# Designing a minibinder against a Chloroflexota ester cyclase

The target was an ester cyclase from Chloroflexota, or possibly one domain of it: MLSEQNKIIIRKLYDNAYNHGLIGIIDEMYSPEVELHIAGIPEDPFGPLPIKQLVTMMRTAFPDCHTTIDELIDSGDKVVACVSFNGKFQGTFSGHSPGENLSWWKRIDIYRLYNGKIVEQWGDRDDYTTLQRIGVAVPKIKDERPLAREAGRL

The starting design was a helical minibinder of 88 residues: SEEEEKKLSEMYAATFGLLMVMQDAKENGTFDDPEVKAKMKAYKDAIVELYGELFPDEETPEELEEIFENDPEEFYKVNWRALTKALQ

The predicted pose of the binder on its target:
Amino acid sequence: MLSEQNKIIIRKLYDNAYNHGLIGIIDEMYSPEVELHIAGIPEDPFGPLPIKQLVTMMRTAFPDCHTTIDELIDSGDKVVACVSFNGKFQGTFSGHSPGENLSWWKRIDIYRLYNGKIVEQWGDRDDYTTLQRIGVAVPKIKDERPLAREAGRL
Amino acid sequence: SEEEEKKLSEMYAATFGLLMVMQDAKENGTFDDPEVKAKMKAYKDAIVELYGELFPDEETPEELEEIFENDPEEFYKVNWRALTKALQ
Repeated sequence: MLSEQNKIIIRKLYDNAYNHGLIGIIDEMYSPEVELHIAGIPEDPFGPLPIKQLVTMMRTAFPDCHTTIDELIDSGDKVVACVSFNGKFQGTFSGHSPGENLSWWKRIDIYRLYNGKIVEQWGDRDDYTTLQRIGVAVPKIKDERPLAREAGRL
Repeated sequence: SEEEEKKLSEMYAATFGLLMVMQDAKENGTFDDPEVKAKMKAYKDAIVELYGELFPDEETPEELEEIFENDPEEFYKVNWRALTKALQ
């Protein structure tokens, strides 16, 4: 029951914010004191504003981007989302091209929820090749821990 | 205004583009590759111009250029913070 409600919340996040640009819903879905451990956010920030900024940056760089939830797994107070992004990079400026267009990539996001709000999030891309193509380093560790832990150091 | 929103959009895209190039260059050790340097310069030049138009009371173009030359990651952080203020 609560796990199904939590999965509904996470589906709304991807559909409304990522797919339709309804960035304001992030303020409703996240705790004001959410803890974020996400690659591409340059500091250890609190609150939902960095999520709004990252989604805005992503949608602006990939204006035709859409997300598909490939797998949504709940375990207690956590939801794991395996997500595919499909989009073409459009950040060309005065004839400059960023090189190879990325037509899709995969990401794993882990959300901890409390009382219907996201209170903690980890996020990274789900394979090494995809991460290398878009410039995010994936440290090699001997015991193969989740990528979100290593991404949080950036 | 619509003009400011367009410039903000361009700055968001350029900042994300710079992030992608920097992370790839860091991972592969390719900061010295002429094509990588050219891409970083193009994103940096676009960001510096847009920053001056959007945030005239913040860092100057000269200050931004110095930050980039000393530490491109700090340049990214400065621009990330400026864009964060625009969302509020």

The site centered on a target helix bearing Gln53, Thr56, Met57, Thr60 and Ala61, flanked by the Gly40 to Pro42 loop and by a patch around Phe62 and Phe93. The binder faced it with its first, second and fourth helices. All structures and binding effects described here were computed, not measured. Each round added mutations to the working design, the best found up to that point, and was compared with it.

## The central helix and the aromatic patch

Round 1 evaluated M20Q with T84R, and the resulting binder was predicted to be far looser than the working design. Binder Met20 had rested against target Phe62, while binder Thr84 had touched target Leu49 and hydrogen-bonded to Gln53. The variant could not be placed reliably, so its new contacts were unknown. A polar amide may have suited the aromatic patch poorly, or arginine may have been too long for its site.

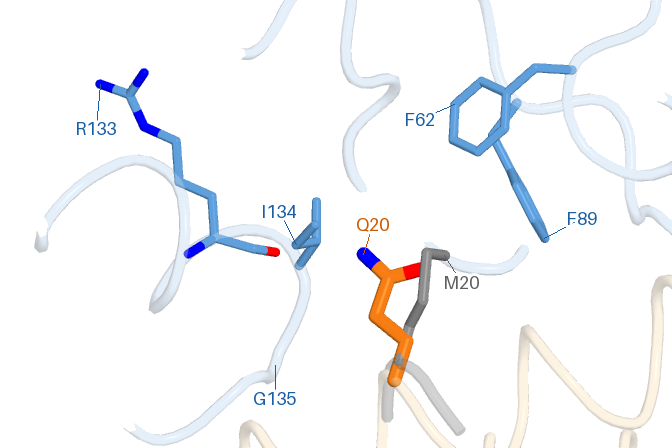
M20Q overlaid on the earlier pose near target Phe62 and Phe89, with the old side chain gray, the new one orange and target residues blue. These views use one predicted model apiece and draw its polar contacts as dashes; the text counts only contacts that most of the models share.

Incorporating Y12W and E27N in round 2 reduced predicted affinity and left the binding geometry uncertain. Binder Tyr12 had lain across target Thr56, Met57 and Thr60, whereas binder Glu27 had no stable partner. Crowding by the larger tryptophan ring was a plausible cause, though it was not tested alone.

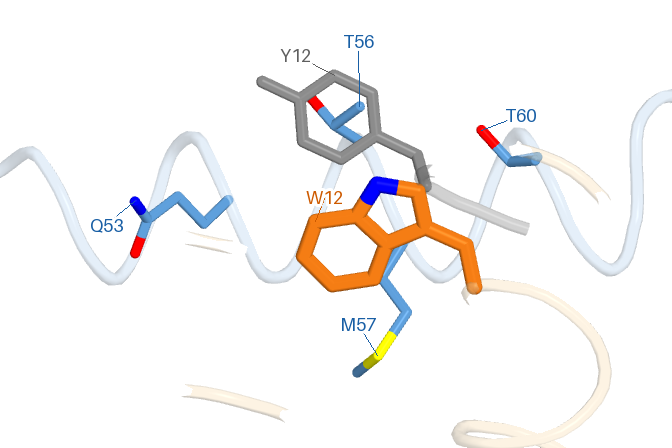
Y12W beside target Gln53, Thr56, Met57 and Thr60.

In round 3, computed engagement of the target by the L83A and L87I variant waned sharply, and no dependable pose emerged. In the binder's fourth helix, Leu87 had packed against target Leu49, Lys52 and Gln53, while Leu83 only grazed Gln53. Alanine removes bulk and isoleucine branches close to the backbone, so either could have disturbed the seating of this helix.

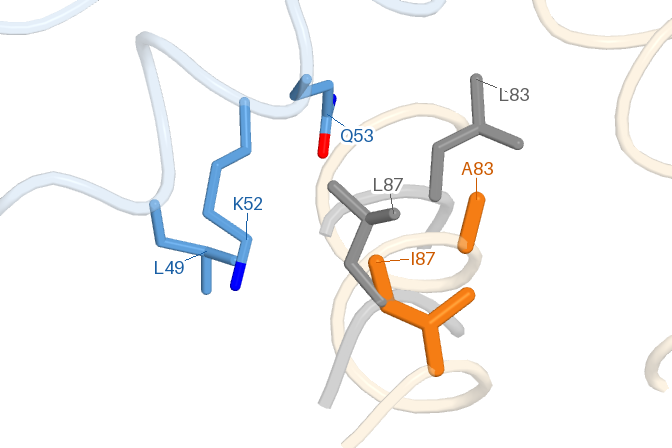
L83A and L87I superimposed on the earlier pose, with target Leu49, Lys52 and Gln53.

Round 4 modeled E27D with L83I, which appeared to impair binding severely. Neither binder position had made substantial target contact, and the variant had no trustworthy placement, so contacts did not explain the loss. Leu83 may have supported the binder's own fold.

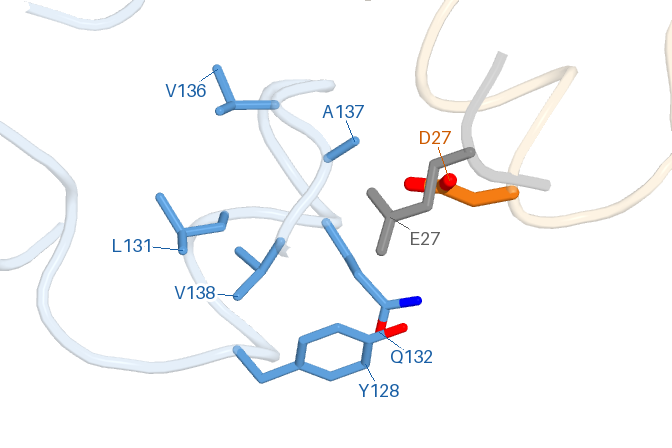
E27D laid onto the earlier pose near target Tyr128, Leu131 and Gln132.

In the G17D and L83I variant of round 5, the binder's predicted hold was much weaker, with its position again unresolved. Binder Gly17 had no lasting target contact, but aspartate there would bring charge toward a largely nonpolar patch. The recurrence of L83I cast suspicion on that mutation without isolating it.

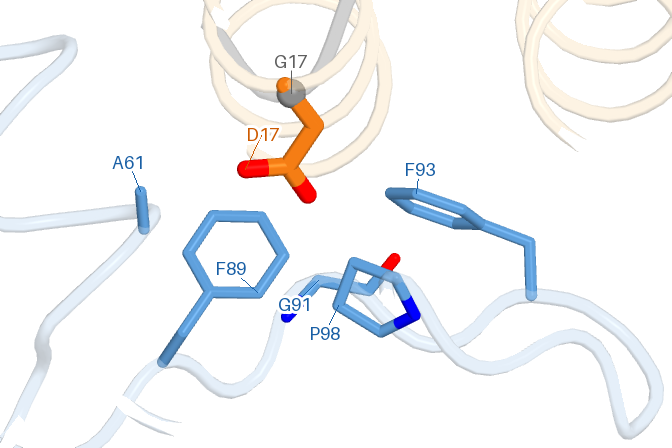
G17D overlaid on the earlier pose near target Ala61, Phe89 and Phe93.

Round 6 combined F16L and M20K, and the computed verdict was destabilizing for binding. Binder Phe16 had covered target Met57, Ala61 and Phe62, with binder Met20 also meeting Phe62. No convincing complex was obtained, but a smaller side chain and a new charge would both be expected to weaken this hydrophobic cluster. The starting sequence remained the working design.

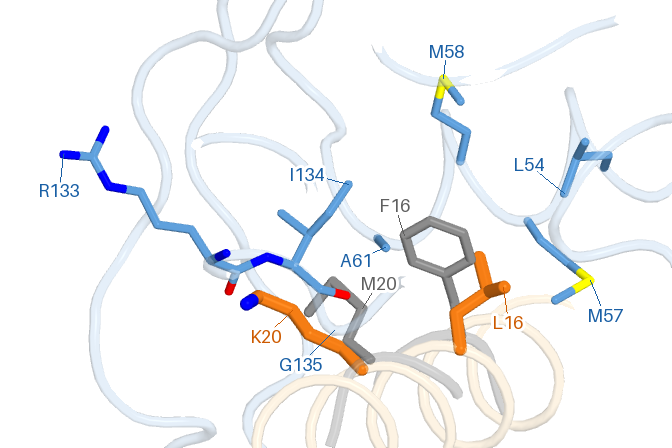
F16L and M20K on the earlier pose, with target Leu54, Met57, Met58 and Ala61.

## The Gly40 loop and the facing helices

It was E27R with Y76R that round 7 evaluated, and this binder was predicted to be about as tight as the working design. Binder Arg76 kept the tyrosine's hydrogen bond to the target Gly40 backbone and packed on Gly40 instead of Pro42. The previously unengaged binder position 27 now hydrogen-bonded to the backbone of target Arg125, at the price of bringing two positive charges together. The pose shifted, with gains and losses elsewhere that may have cancelled, and neither mutation was kept.

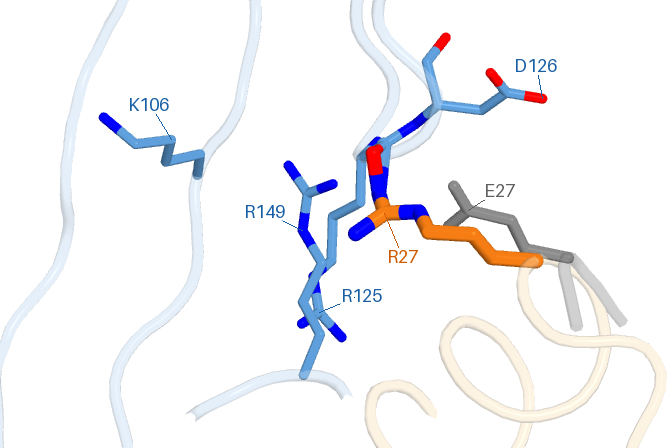
E27R near target Arg125 and Asp126, with the old binder laid onto the new pose.

Introducing E10N and Y76W in round 8 lowered predicted affinity, and the variant's orientation was in doubt. Binder Glu10 had only brushed target Phe93. Tryptophan at binder position 76 may have been unable to reach the target Gly40 backbone as tyrosine and the flexible arginine had, although E10N could also have contributed.

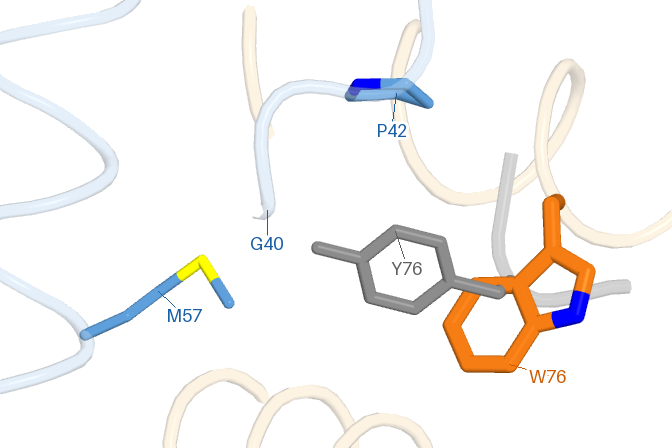
Y76W superimposed on the earlier pose beside target Gly40, Pro42 and Met57.

Modeled engagement fell steeply with A13V and G17V in round 9, and no credible pose was found. Binder Ala13 had sat against target Thr60 and Ala61, one helical turn from the binder's Gly17. Two branched valines probably demanded more room than this close approach allowed.

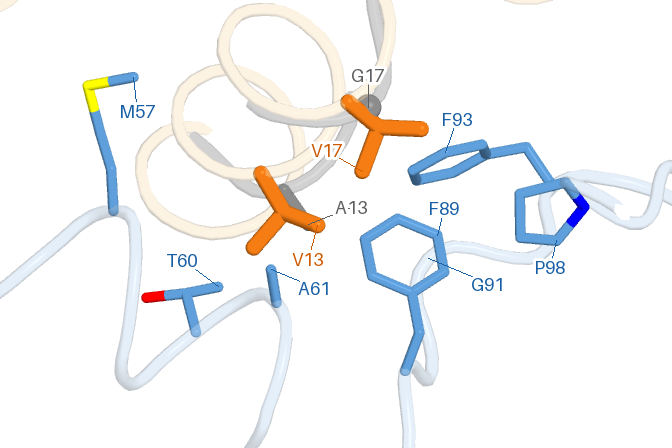
A13V and G17V on the earlier pose, facing target Thr60, Ala61 and Phe93.

The model in round 10 carried M20R and K39R, which appeared to impair binding greatly and gave no settled geometry. Binder Met20 had contacted target Phe62, and binder Lys39 target Pro98. Because K39R preserved charge, suspicion fell mainly on position 20, where glutamine and lysine had also accompanied predicted losses.

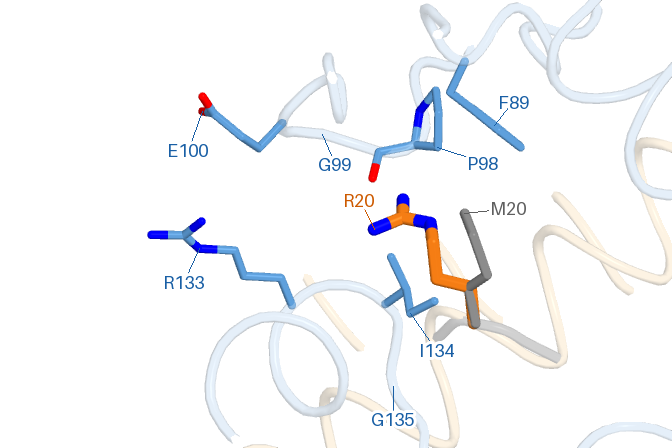
M20R overlaid on the earlier pose near target Phe89, Pro98 and Arg133.

With K77P and L83E in round 11, the computed hold on the target was far weaker, and the binder could not be positioned with confidence. Binder Lys77 had leaned on target Pro42, and binder Leu83 had lightly touched target Gln53. Proline disrupts helical hydrogen bonding and glutamate replaced a hydrophobic side chain, so either might have unsettled the fourth helix. The working design was still unchanged.

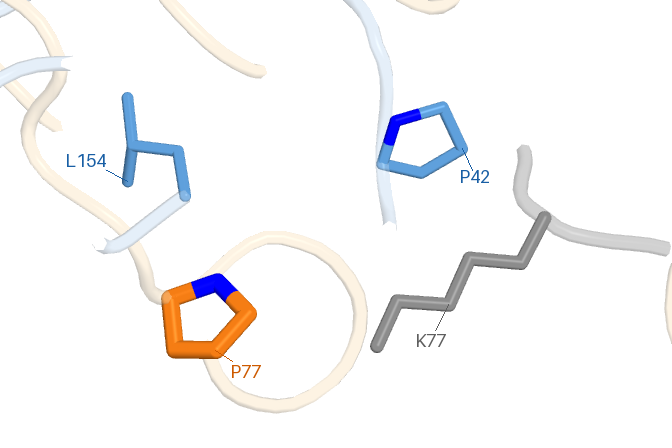
K77P laid onto the earlier pose beside target Pro42 and Leu154.

## The surface around Gln53 and Met57

For E73Y with L87M in round 12, the predicted verdict was stabilizing for binding. Binder Met87 retained the leucine's contacts with target Leu49 and Gln53 but exchanged Lys52 for Thr56, perhaps because an unbranched chain could follow the helix surface more closely. Binder Tyr73 skimmed target Ile41 and Pro42, where glutamate had made no steady contact, and binder Phe16 additionally reached target Leu54. Neither mutation could be credited alone, and both entered the working design.

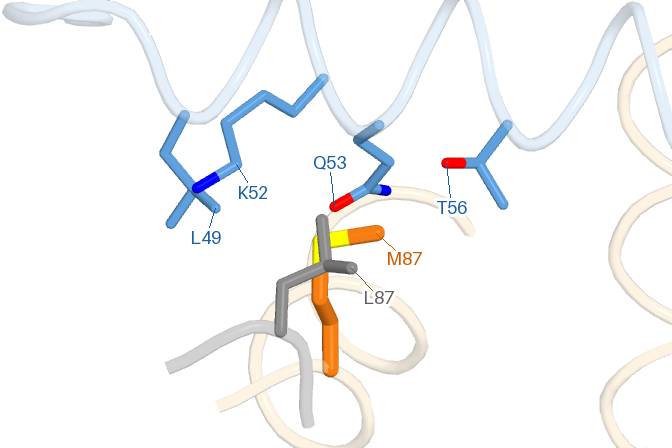
L87M among target Leu49, Lys52, Gln53 and Thr56.

Round 13 assessed Y12Q with T84S, yielding a binder predicted to be tighter than the new working design. Binder Gln12 kept only target Met57 of the tyrosine's partners, while binder Ser84 preserved the hydrogen bond to target Gln53. Elsewhere, binder Glu49 gained packing on target His96 and some other contacts lapsed. The contacts did not readily explain the improvement, though smaller side chains may have let the helices settle more comfortably. Both mutations were carried forward.

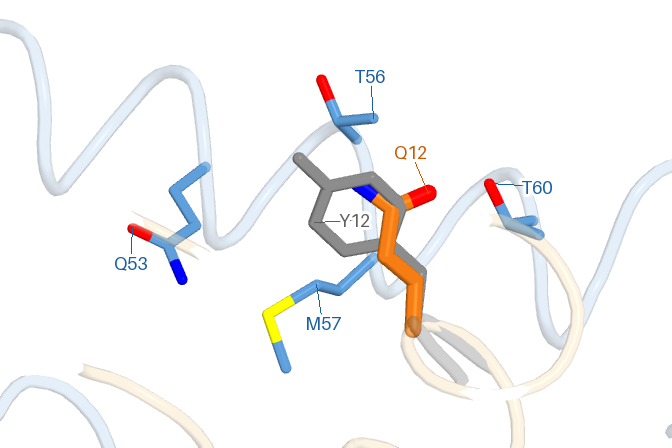
Y12Q alongside target Gln53, Thr56, Met57 and Thr60.

## The periphery and the polar contacts

Incorporating V36T and N70E in round 14 did not appreciably alter predicted affinity, and they were set aside. Neither binder position engaged the target steadily, before or after. Hydrogen bonds from binder Glu10 and Lys39 to the backbones of target Ser94 and Glu100, respectively, disappeared, suggesting that these bonds mattered little.

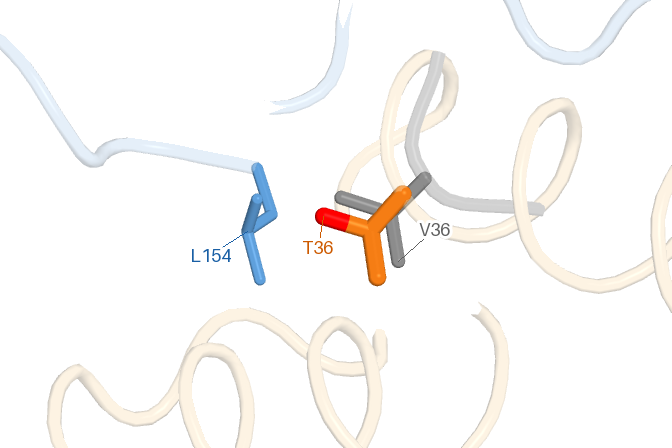
V36T with target Leu154.

In round 15, predicted engagement by the V21I and S84D variant dropped markedly. Binder Asp84 barely reached target Gln53, to which serine had hydrogen-bonded, and binder Ile21 lost the valine's faint contact with target Asn101. The pose moved, separating binder Ala13 from target Phe93 and binder Met20 from target Leu102. A carboxylate was probably a poor substitute for the hydroxyl, though V21I may have shared responsibility. Both were discarded.

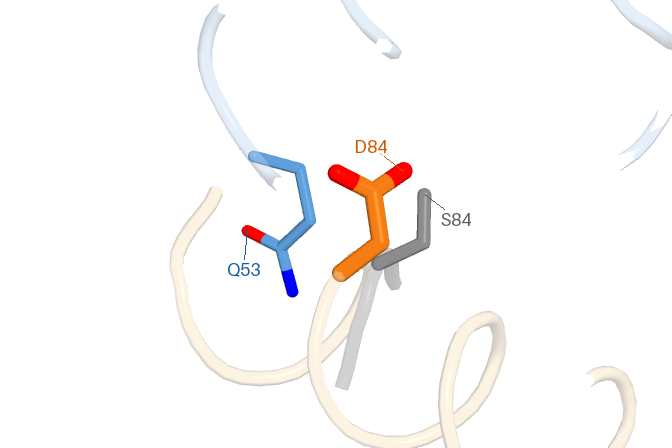
S84D next to target Gln53.

What was modeled in round 16 was E27D with Y43F, and the pair appeared to leave binding essentially unaffected. Binder Phe43 still packed on target Phe89 and Phe93 but lost the tyrosine's contact with Pro98 and its hydrogen bond to Asn101. Binder Asp27 formed a salt bridge with target Arg125, which glutamate had only grazed, possibly offsetting those losses. The pair was not adopted, but this tolerance of E27D pointed further toward L83I as the liability in round 4.

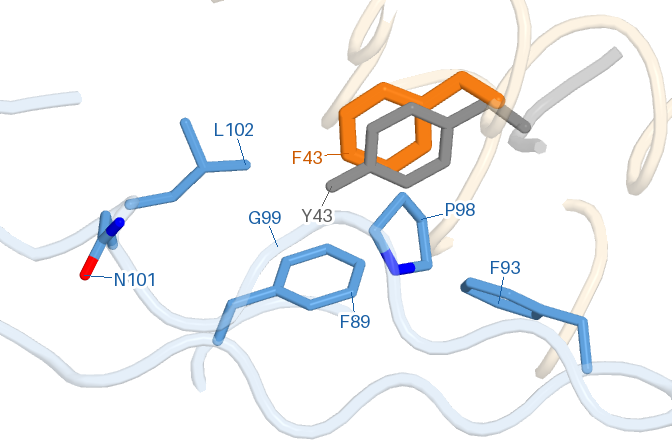
Y43F near target Phe89, Phe93, Pro98 and Asn101.

In the V36T and D57E variant of round 17, the computed hold was about the same, so the working design stood. Both binder positions remained without steady target contacts, and binder Met87 slipped off target Thr56 at no evident cost.

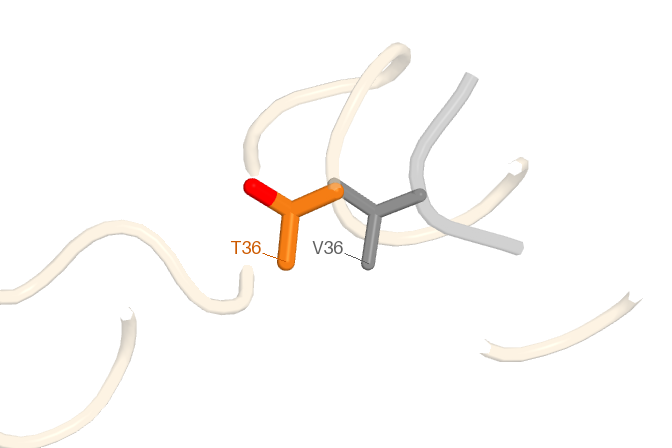
V36T, with no target residue close enough to be drawn.

## The interface as a whole

The best design came from round 13 and carried Y12Q, E73Y, T84S and L87M. It had a confidently modeled interface and was predicted to bind far better than the start.

Its sequence was: SEEEEKKLSEMQAATFGLLMVMQDAKENGTFDDPEVKAKMKAYKDAIVELYGELFPDEETPEELEEIFENDPYEFYKVNWRALSKAMQ

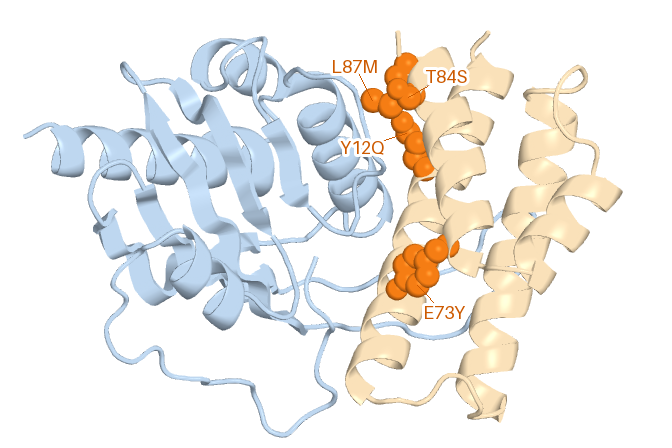
The final complex, with the target pale blue, the binder pale orange and side chains differing from the start as orange spheres.

The predictions favored a hydrophobic center on the binder. Phe16 covered target Leu54, Met57, Met58, Ala61 and Phe62; Met20 met target Phe62, Leu102 and Trp105; and Trp80, never mutated, bridged the target's Ile41 and Pro42 to its central helix. An aromatic ring at binder position 43 suited target Phe89 and Phe93, while small residues at binder positions 13 and 17 appeared to permit a close approach.

Around that center, the models favored a hydrogen-bond donor at binder position 76 for the target Gly40 backbone and a small hydroxyl at 84 for target Gln53. In pairs, they also preferred glutamine at 12 with serine at 84, and tyrosine at 73 with methionine at 87. They argued against polar or charged residues at binder position 20, added bulk at 12, 13 or 17, charge at 84, tryptophan at 76, proline in the fourth helix and replacement of Leu83. Since every mutation was tested with a partner, these preferences for individual positions remained inferences.